# Nanobody substitutions against a Mucilaginibacter protein

The target is a gliding motility-associated C-terminal domain-containing protein from Mucilaginibacter, possibly a single domain of it.

Target sequence: FNNLYYPESLSEPSPYIALNEDGISVNRGLSPNGDGINDILMIKGITRYPDNKLMIMSRSGELVYEIKGYDNSNKVFDGHSNKTGAMQLPGTYFYSLDYSANGIAKHKTGFIVLKY

Starting nanobody (VHH): QVQLQESGGGLVQAGGSLRLSCAASAAVSSFELVGWYRQAPGKERAAAAAADSDGGTFAADSVKGRFTISRDNAKNTVYLQMNSLKPEDTAVYYCAATRDVYSEEEYWGQGTQVTVSS

Co-folded model of the target and the binder:
């Protein structure tokens, strides 16, 4: 179990704080090279929020991936644009994740490093 | 284990510039991804800029052309140069770093306040 953060026991700093308050963590790396390791973008906790929307944009602002209901299984980003079908160039991408927690709209942004 | 400490925040008038520093207790060259995030009052923390280990740098649309991230491996420091500052840039700015982008470990600083007055 790799999530060691527990607020009531913070007498010493934890080296790991990956989840937000809604229990979501977006992996920062993707290597879709077919080795079975990091071949898809993992978003831990996302299946609790099936009404989510994920958008991934290039550094130029081009929308390269957009899906509702990201689920880490049937609806995944594996480095191919679902707008063009093209395999995306390696580099750093922006993501925008929208979801609803207890009726409140949430918006999480960050970065993903794509390597092959 | 890895400590990040931001500095360089403060009060600046609109149109001004600030340079934020993020000092690391480990070699900055060991980080595959470093970034700056900001949280304005009443808002969620949002990604502002990032640098990867291959020399790529990125800025969110709201700061593109105005903010530049860089790193100085000799000083183990990541910088955010902020130009043409606007009141909407007012926020607590956080430095974050990841050694291995495939791991769950992420290190965060405590934040530095930037206030842009009109």
């Amino acid at each position: 179990f790799n999530n060691l953060y527990y607020p009531e026991s913070l007498s010493e700093p934890s080296p790991y704080i990956a989840l937000n308050e809604d229990g979501i963590s977006v992996n920062r790396g993707l290597s879709p090279n077919g080795d079975g390791i990091n071949d898809i973008l993992m978003i831990k906790g996302i299946t609790r929020y099936p009404d989510n929307k994920l958008m991934i944009m290039s550094r130029s602002g081009e929308l390269v991936y957009e899906i509702k209901g990201y689920d880490n299984s049937n609806k995944v980003f594996d480095g191919h644009s679902n707008k063009t079908g093209a395999m995306q160039l390696p580099g750093t991408y922006f993501y925008s994740l929208d979801y609803s927690a207890n009726g409140i709209a949430k918006h999480k942004t960050g970065f993903i490093v794509l390597k092959y | 284990q890895v400590q990040l400490q931001e500095s360089g925040g403060g009060l600046v008038q609109a149109g001004g510039s600030l340079r934020l520093s993020c000092a690391a207790s480990a070699a900055v060259s060991s980080f595959e991804l470093v970034g700056w995030y900001r949280q304005a009052p009443g808002k969620e923390r949002a990604a502002a800029a990032a640098a990867d280990s291959d020399g790529g740098t990125f800025a969110a649309d709201s700061v593109k052309g105005r903010f530049t991230i860089s790193r100085d491996n000799a000083k183990n420091t990541v910088y955010l140069q902020m130009n043409s500052l606007k009141p909407e840039d007012t926020a607590v700015y956080y430095c974050a770093a990841t050694r291995d982008v495939y791991s769950e470990e992420e290190y965060w600083g405590q934040g530095t306040q930037v206030t842009v007055s009109s």

The site combines target strands, including Thr92, Phe94, Phe111, Val113 and Lys115, with loops bearing Arg28 to Ser31, Asn38, Lys44 and Arg59. The nanobody meets it with all three CDR loops and part of its framework. Numbering is sequential along each chain rather than by an antibody scheme.

All structures and binding effects here are computed, not measured. Each design is compared with its parent, the best design up to that point.

## Phenylalanine 58 to tryptophan

What does a larger ring do at this CDR2 position? It is predicted to weaken binding. The binder's Phe58 lies against the target's Arg59, Thr92 and Phe94. Tryptophan trades Thr92 for Phe111, and the binder's Thr57 backbone gains a hydrogen bond to Arg59. The bulkier ring may fit less comfortably, and phenylalanine stays.

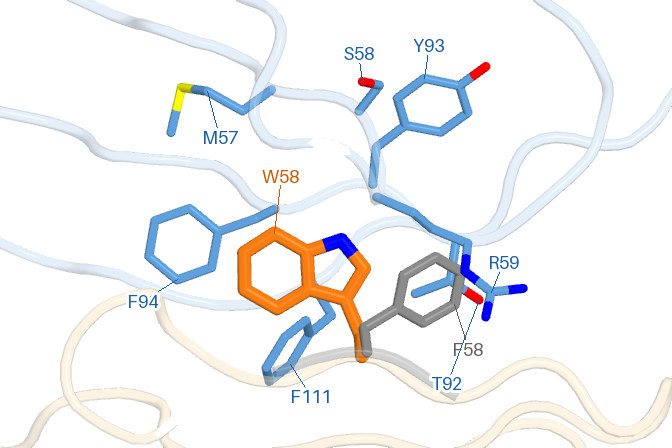
Phenylalanine 58 to tryptophan near target Arg59, Thr92, Phe94 and Phe111, with the old side chain gray, the new one orange and target residues blue. These views use one predicted model apiece and draw its polar contacts as dashes; some don't hold up in repeat predictions, and the text doesn't count them.

## Alanine 50 to phenylalanine

How does an aromatic side chain fare here in CDR2? Predicted affinity decreases sharply. Ala50 rests its methyl group against the target's Phe111, whereas the variant yields no reliable model of the complex. There is probably too little room for a ring, and alanine is kept.

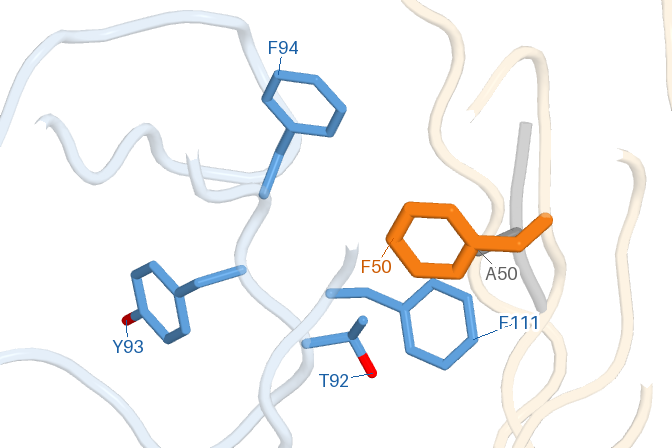
Alanine 50 to phenylalanine beside target Thr92, Phe94 and Phe111.

## Aspartate 52 to tyrosine

What follows from exchanging a CDR2 acid for a ring? The substitution is predicted to be strongly deleterious. Asp52 hydrogen-bonds to the target's Thr92, while tyrosine gives up that bond and reaches Val113 and Lys115. A short polar group seems better suited here, so aspartate remains.

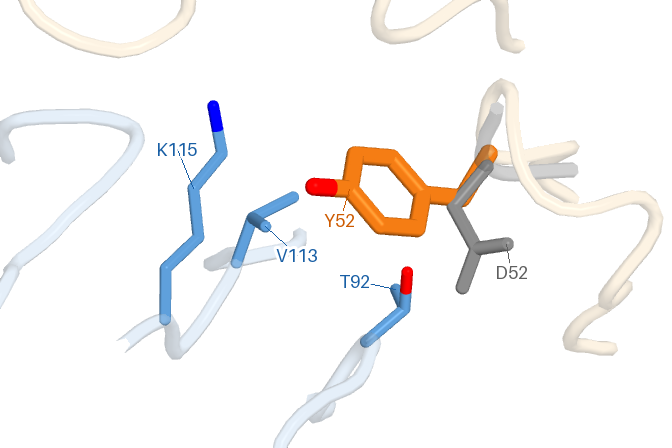
Aspartate 52 to tyrosine with target Thr92, Val113 and Lys115.

## Glutamate 105 to isoleucine

What is the effect of a hydrophobic residue at this point in CDR3? It is predicted to diminish binding greatly and is dropped. Glu105 bonds to the target's Arg28 through its backbone, and the variant cannot be placed with confidence. A backbone contact alone does not explain this; branched isoleucine may disturb the loop's shape.

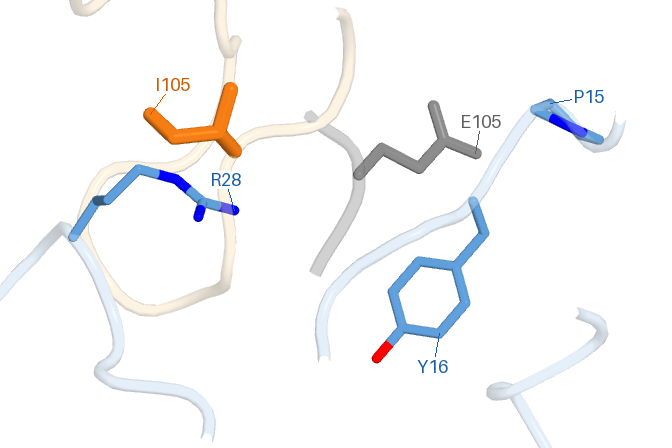
Glutamate 105 to isoleucine, laid onto the parent's pose, near target Pro15, Tyr16 and Arg28.

## Glutamate 104 to aspartate

Does the length of this CDR3 acid matter? Shortening it is predicted to boost binding, and this design becomes the parent. Like glutamate, aspartate forms a salt bridge with the target's Lys44, and its backbone now also bonds to Arg28. Elsewhere, the binder's Thr57 backbone bonds to the target's Arg59, and its Trp108 meets Ile17. The shorter acid may seat the loop better while preserving the charge pair.

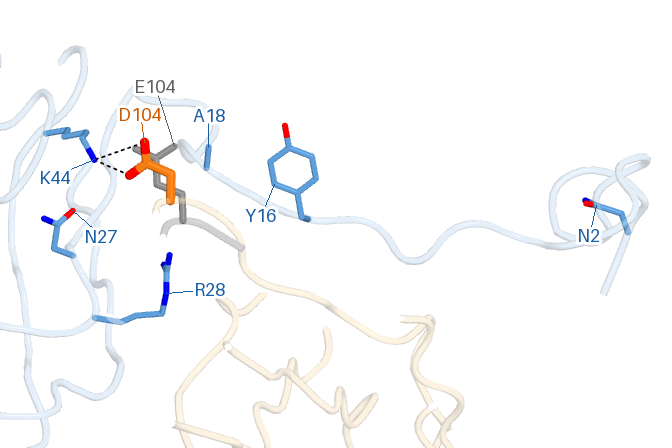
Glutamate 104 to aspartate with target Tyr16, Arg28 and Lys44.

## Phenylalanine 58 to tyrosine

What does an added hydroxyl change? It is predicted to be neutral, so the parent stands. In this parent, Phe58 touches the target's Ser58, Arg59, Thr92, Tyr93, Phe94 and Phe111. Tyrosine touches the same residues, and its hydroxyl finds no hydrogen-bond partner on the target.

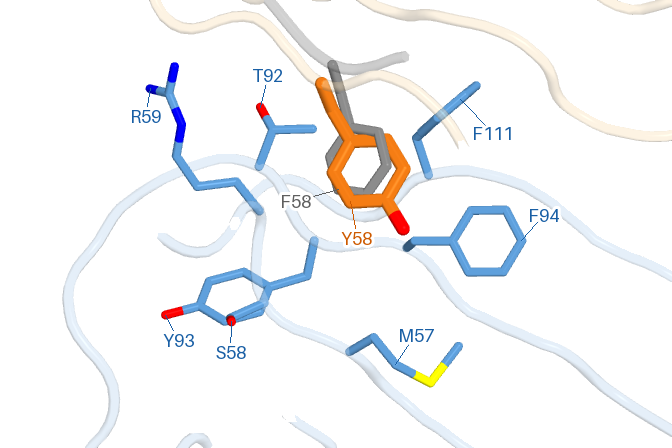
Phenylalanine 58 to tyrosine among target Arg59, Thr92, Phe94 and Phe111.

## Alanine 50 to valine

How does a small branched side chain compare with alanine? It is computed to be highly unfavorable and is not retained. Valine still meets the target's Phe111, but the binder's Tyr37 loses that ring and its Glu44 no longer rests against His107. Together with the phenylalanine result, this suggests that extra bulk here pries the framework away from the target.

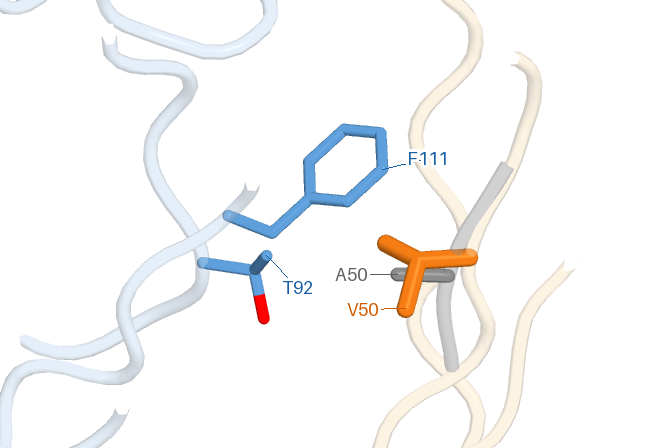
Alanine 50 to valine beside target Thr92 and Phe111.

## Tyrosine 102 to serine

What happens when a small polar residue replaces this CDR3 ring? Predicted affinity decreases steeply, and tyrosine stays. Tyr102 spreads over the target's Gly29, Leu30, Ser31 and Asn38, while serine offers only a backbone hydrogen bond to Asn38. The nanobody shifts, and its Glu44 lets go of the target's His107. The broad ring probably helps anchor the pose.

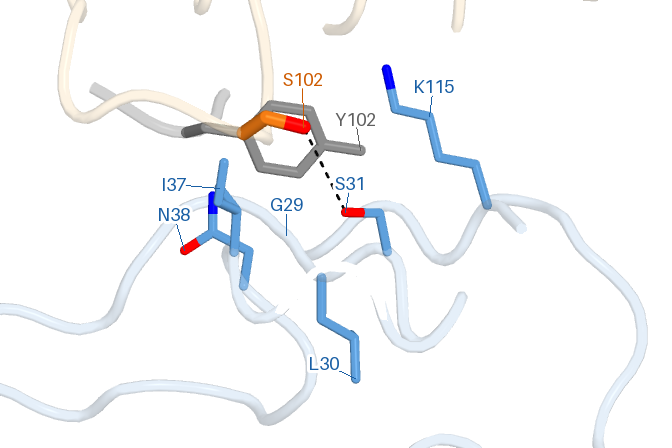
Tyrosine 102 to serine with target Gly29, Leu30, Ser31 and Asn38.

## Tyrosine 102 to arginine, glutamate 105 to aspartate and tyrosine 107 to lysine

How do these CDR3 substitutions act together? They are predicted to weaken binding severely, and none is kept. Arg102 retains Ser31 and a backbone bond to Asn38 on the target, but loses Gly29 and Leu30. Asp105 lacks the backbone bond to the target's Arg28, and position 107 has no lasting contact before or after. The pose shifts, and the binder's Thr98 and Ser103 also release Arg28. No one substitution can be singled out.

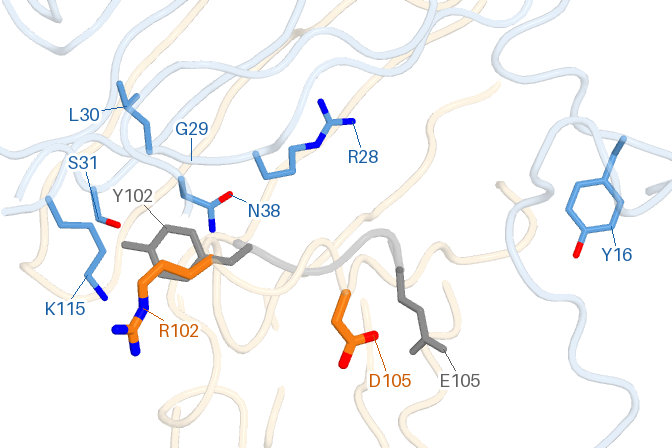
Tyrosine 102 to arginine and glutamate 105 to aspartate near target Arg28 to Ser31 and Asn38.

## Phenylalanine 58 to valine

What does a compact aliphatic residue do in place of this ring? It is predicted to strengthen binding, giving a new parent. Valine keeps the target's Arg59, Thr92 and Phe111 but relinquishes Ser58, Tyr93 and Phe94. The binder's Ala60 now reaches Phe94, while its Thr57 loses the bond to Arg59. With tryptophan unfavorable and tyrosine neutral in the predictions, a smaller side chain may let the surfaces settle together.

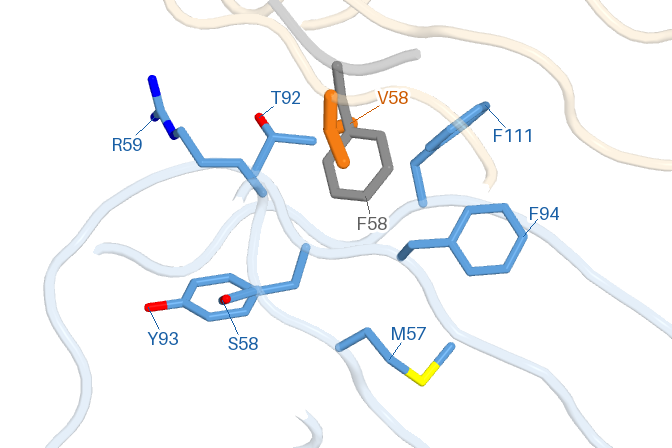
Phenylalanine 58 to valine among target Arg59, Thr92, Phe94 and Phe111.

## Tyrosine 107 to serine

How much does this CDR3 ring contribute? Predicted affinity is essentially unchanged without it, and the parent is retained. Tyr107 only grazes the target's Ser14, and serine makes no persistent contact, so there seems little to lose.

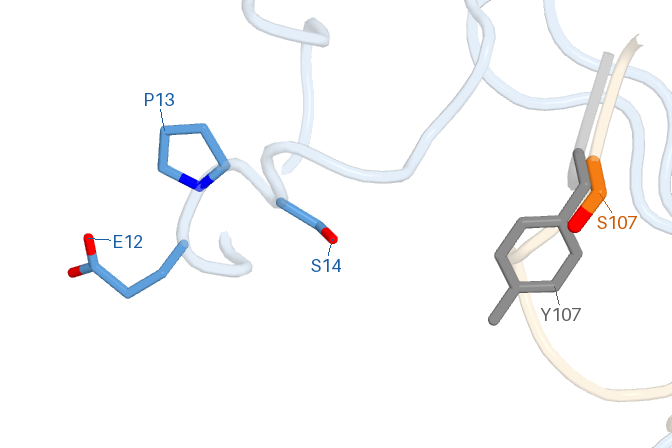
Tyrosine 107 to serine near target Glu12, Pro13 and Ser14.

## Tyrosine 107 to histidine

What about a smaller, more polar ring? This too is predicted to be neutral, and tyrosine remains. Histidine loses the faint touch on the target's Ser14 and finds no stable partner, consistent with a position at the interface's edge.

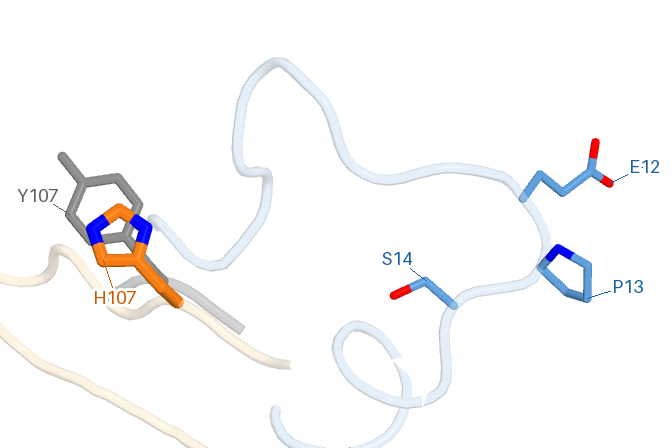
Tyrosine 107 to histidine near target Glu12, Pro13 and Ser14.

## Glycine 56 to histidine

What comes of adding a side chain here in CDR2? Predicted binding holds about level, so glycine stays. Gly56 brushes the target's Arg59, whereas histidine lies against Gly91. The binder's Val58 gains the target's Tyr93, and its Asp52 trades packing against Thr92 for Val113. These changes may offset one another.

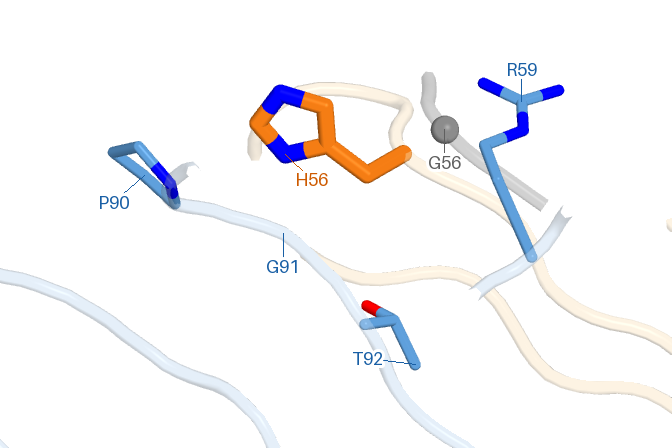
Glycine 56 to histidine with target Arg59, Pro90, Gly91 and Thr92.

## Leucine 33 to tryptophan, valine 101 to tryptophan and glutamate 105 to valine

How does this CDR1 and CDR3 combination fare? It is computed to be very unfavorable and is discarded. In the parent, Leu33 and Val101 both contact the target's Arg28 and Val113, Val101 pairs backbones with Gly29, and the Glu105 backbone bonds to Arg28. The variant has no dependable pose. The tryptophans may crowd their shared patch, or valine may disturb the loop, but the effects cannot be separated.

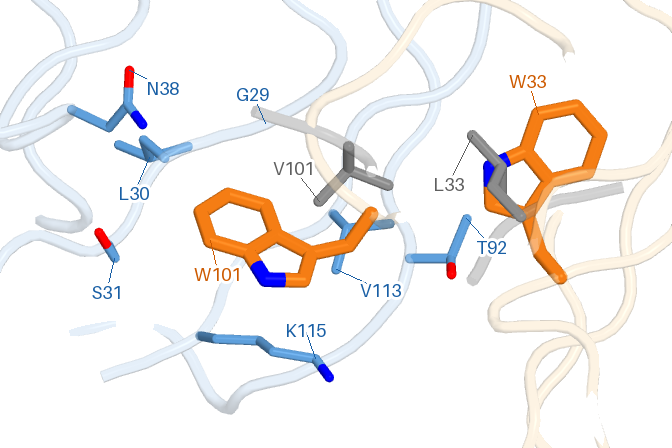
Valine 101 to tryptophan and leucine 33 to tryptophan near target Gly29, Val113 and Lys115.

## Glycine 56 to tyrosine

What difference does a larger aromatic residue make here? It is predicted to be neutral and is not carried forward. In place of glycine's light touch on the target's Arg59, tyrosine covers Pro90 and Gly91. The binder's Thr57 regains its bond to Arg59, while its Asp52 loses packing against Thr92. The position seems to have room for a ring but little use for one.

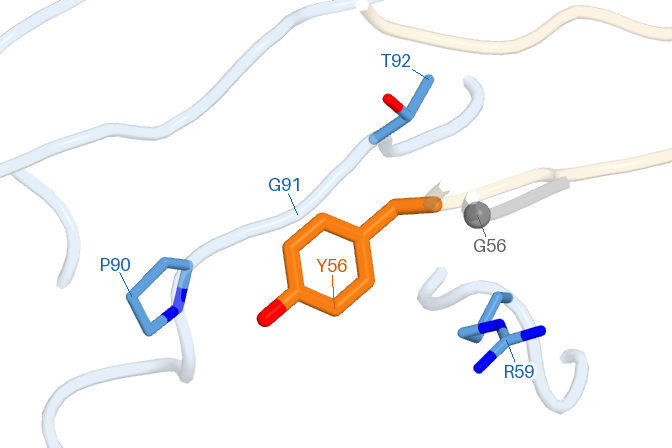
Glycine 56 to tyrosine with target Arg59, Pro90, Gly91 and Thr92.

## Leucine 33 to phenylalanine, threonine 57 to valine and tyrosine 102 to phenylalanine

What is the joint effect of these substitutions across the CDRs? Predicted affinity increases, and all are kept. Phe33 holds the target's Arg28 and Val113 and adds Phe111. Val57, like threonine, only skims Arg59. Phe102 preserves tyrosine's contacts and adds the target's Lys115.

The binder's Tyr37 gains a hydrogen bond to Arg28, and its Ala51 backbone gains one to Thr92 as Asp52's earlier contacts there are lost. The binder's Glu44 loses its bond to His107 and approaches the like-charged Glu21. Fuller hydrophobic packing may explain the gain, though no substitution can take individual credit.

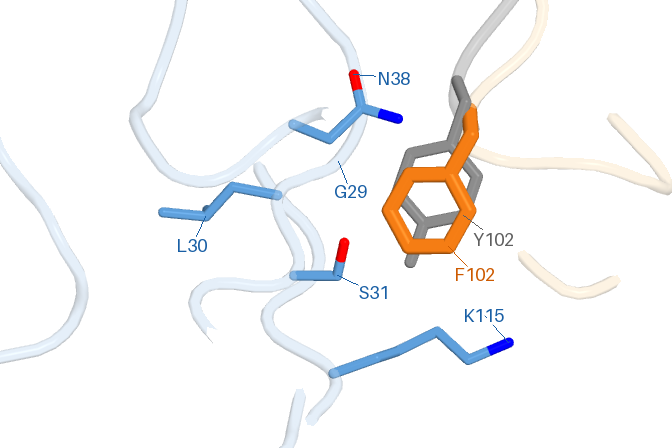
Tyrosine 102 to phenylalanine with target Gly29, Leu30, Ser31, Asn38 and Lys115.

## What the predictions favor

The best design carries Phe33, Val57, Val58, Phe102 and Asp104. It is predicted to bind far more strongly than the starting nanobody, with a confidently modelled interface.

Final sequence: QVQLQESGGGLVQAGGSLRLSCAASAAVSSFEFVGWYRQAPGKERAAAAAADSDGGVVAADSVKGRFTISRDNAKNTVYLQMNSLKPEDTAVYYCAATRDVFSDEEYWGQGTQVTVSS

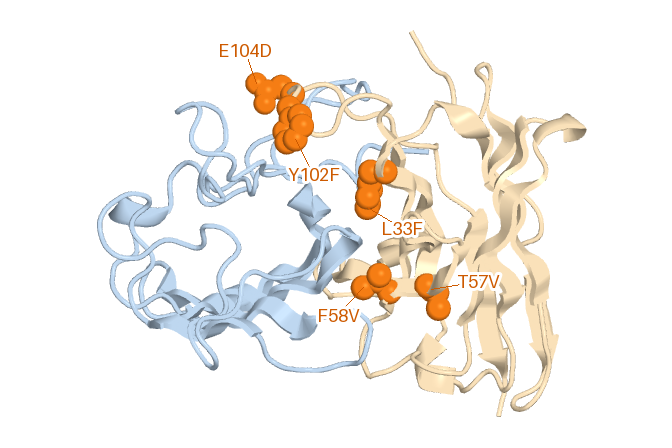
The whole final complex, with the target pale blue, the binder pale orange and side chains that differ from the start as orange spheres.

The predictions favor close hydrophobic packing around the target's Phe111, supplied by the binder's Phe33, Tyr37, Ala47, Ala50 and Val58. Position 50 does best as alanine, and position 58 as compact valine. The target's Gly29 to Ser31 loop suits an aromatic ring at binder position 102, with Val101 pairing backbones alongside.

Acids complement the target's positive charges: in the final model, the binder's Glu32 pairs with Lys115, Asp52 and Asp54 with Arg59, Asp104 with Lys44, and Glu106 with Arg28. Of these, only positions 52 and 104 are probed, and both favor aspartate. Binder positions 56 and 107 tolerate change without predicted gain.

The predictions argue against added bulk at 50, tyrosine at 52, tryptophan at 58 and loss of the ring at 102. They also favor leaving Glu105 alone, since every design replacing it fares much worse, although only isoleucine is tested by itself.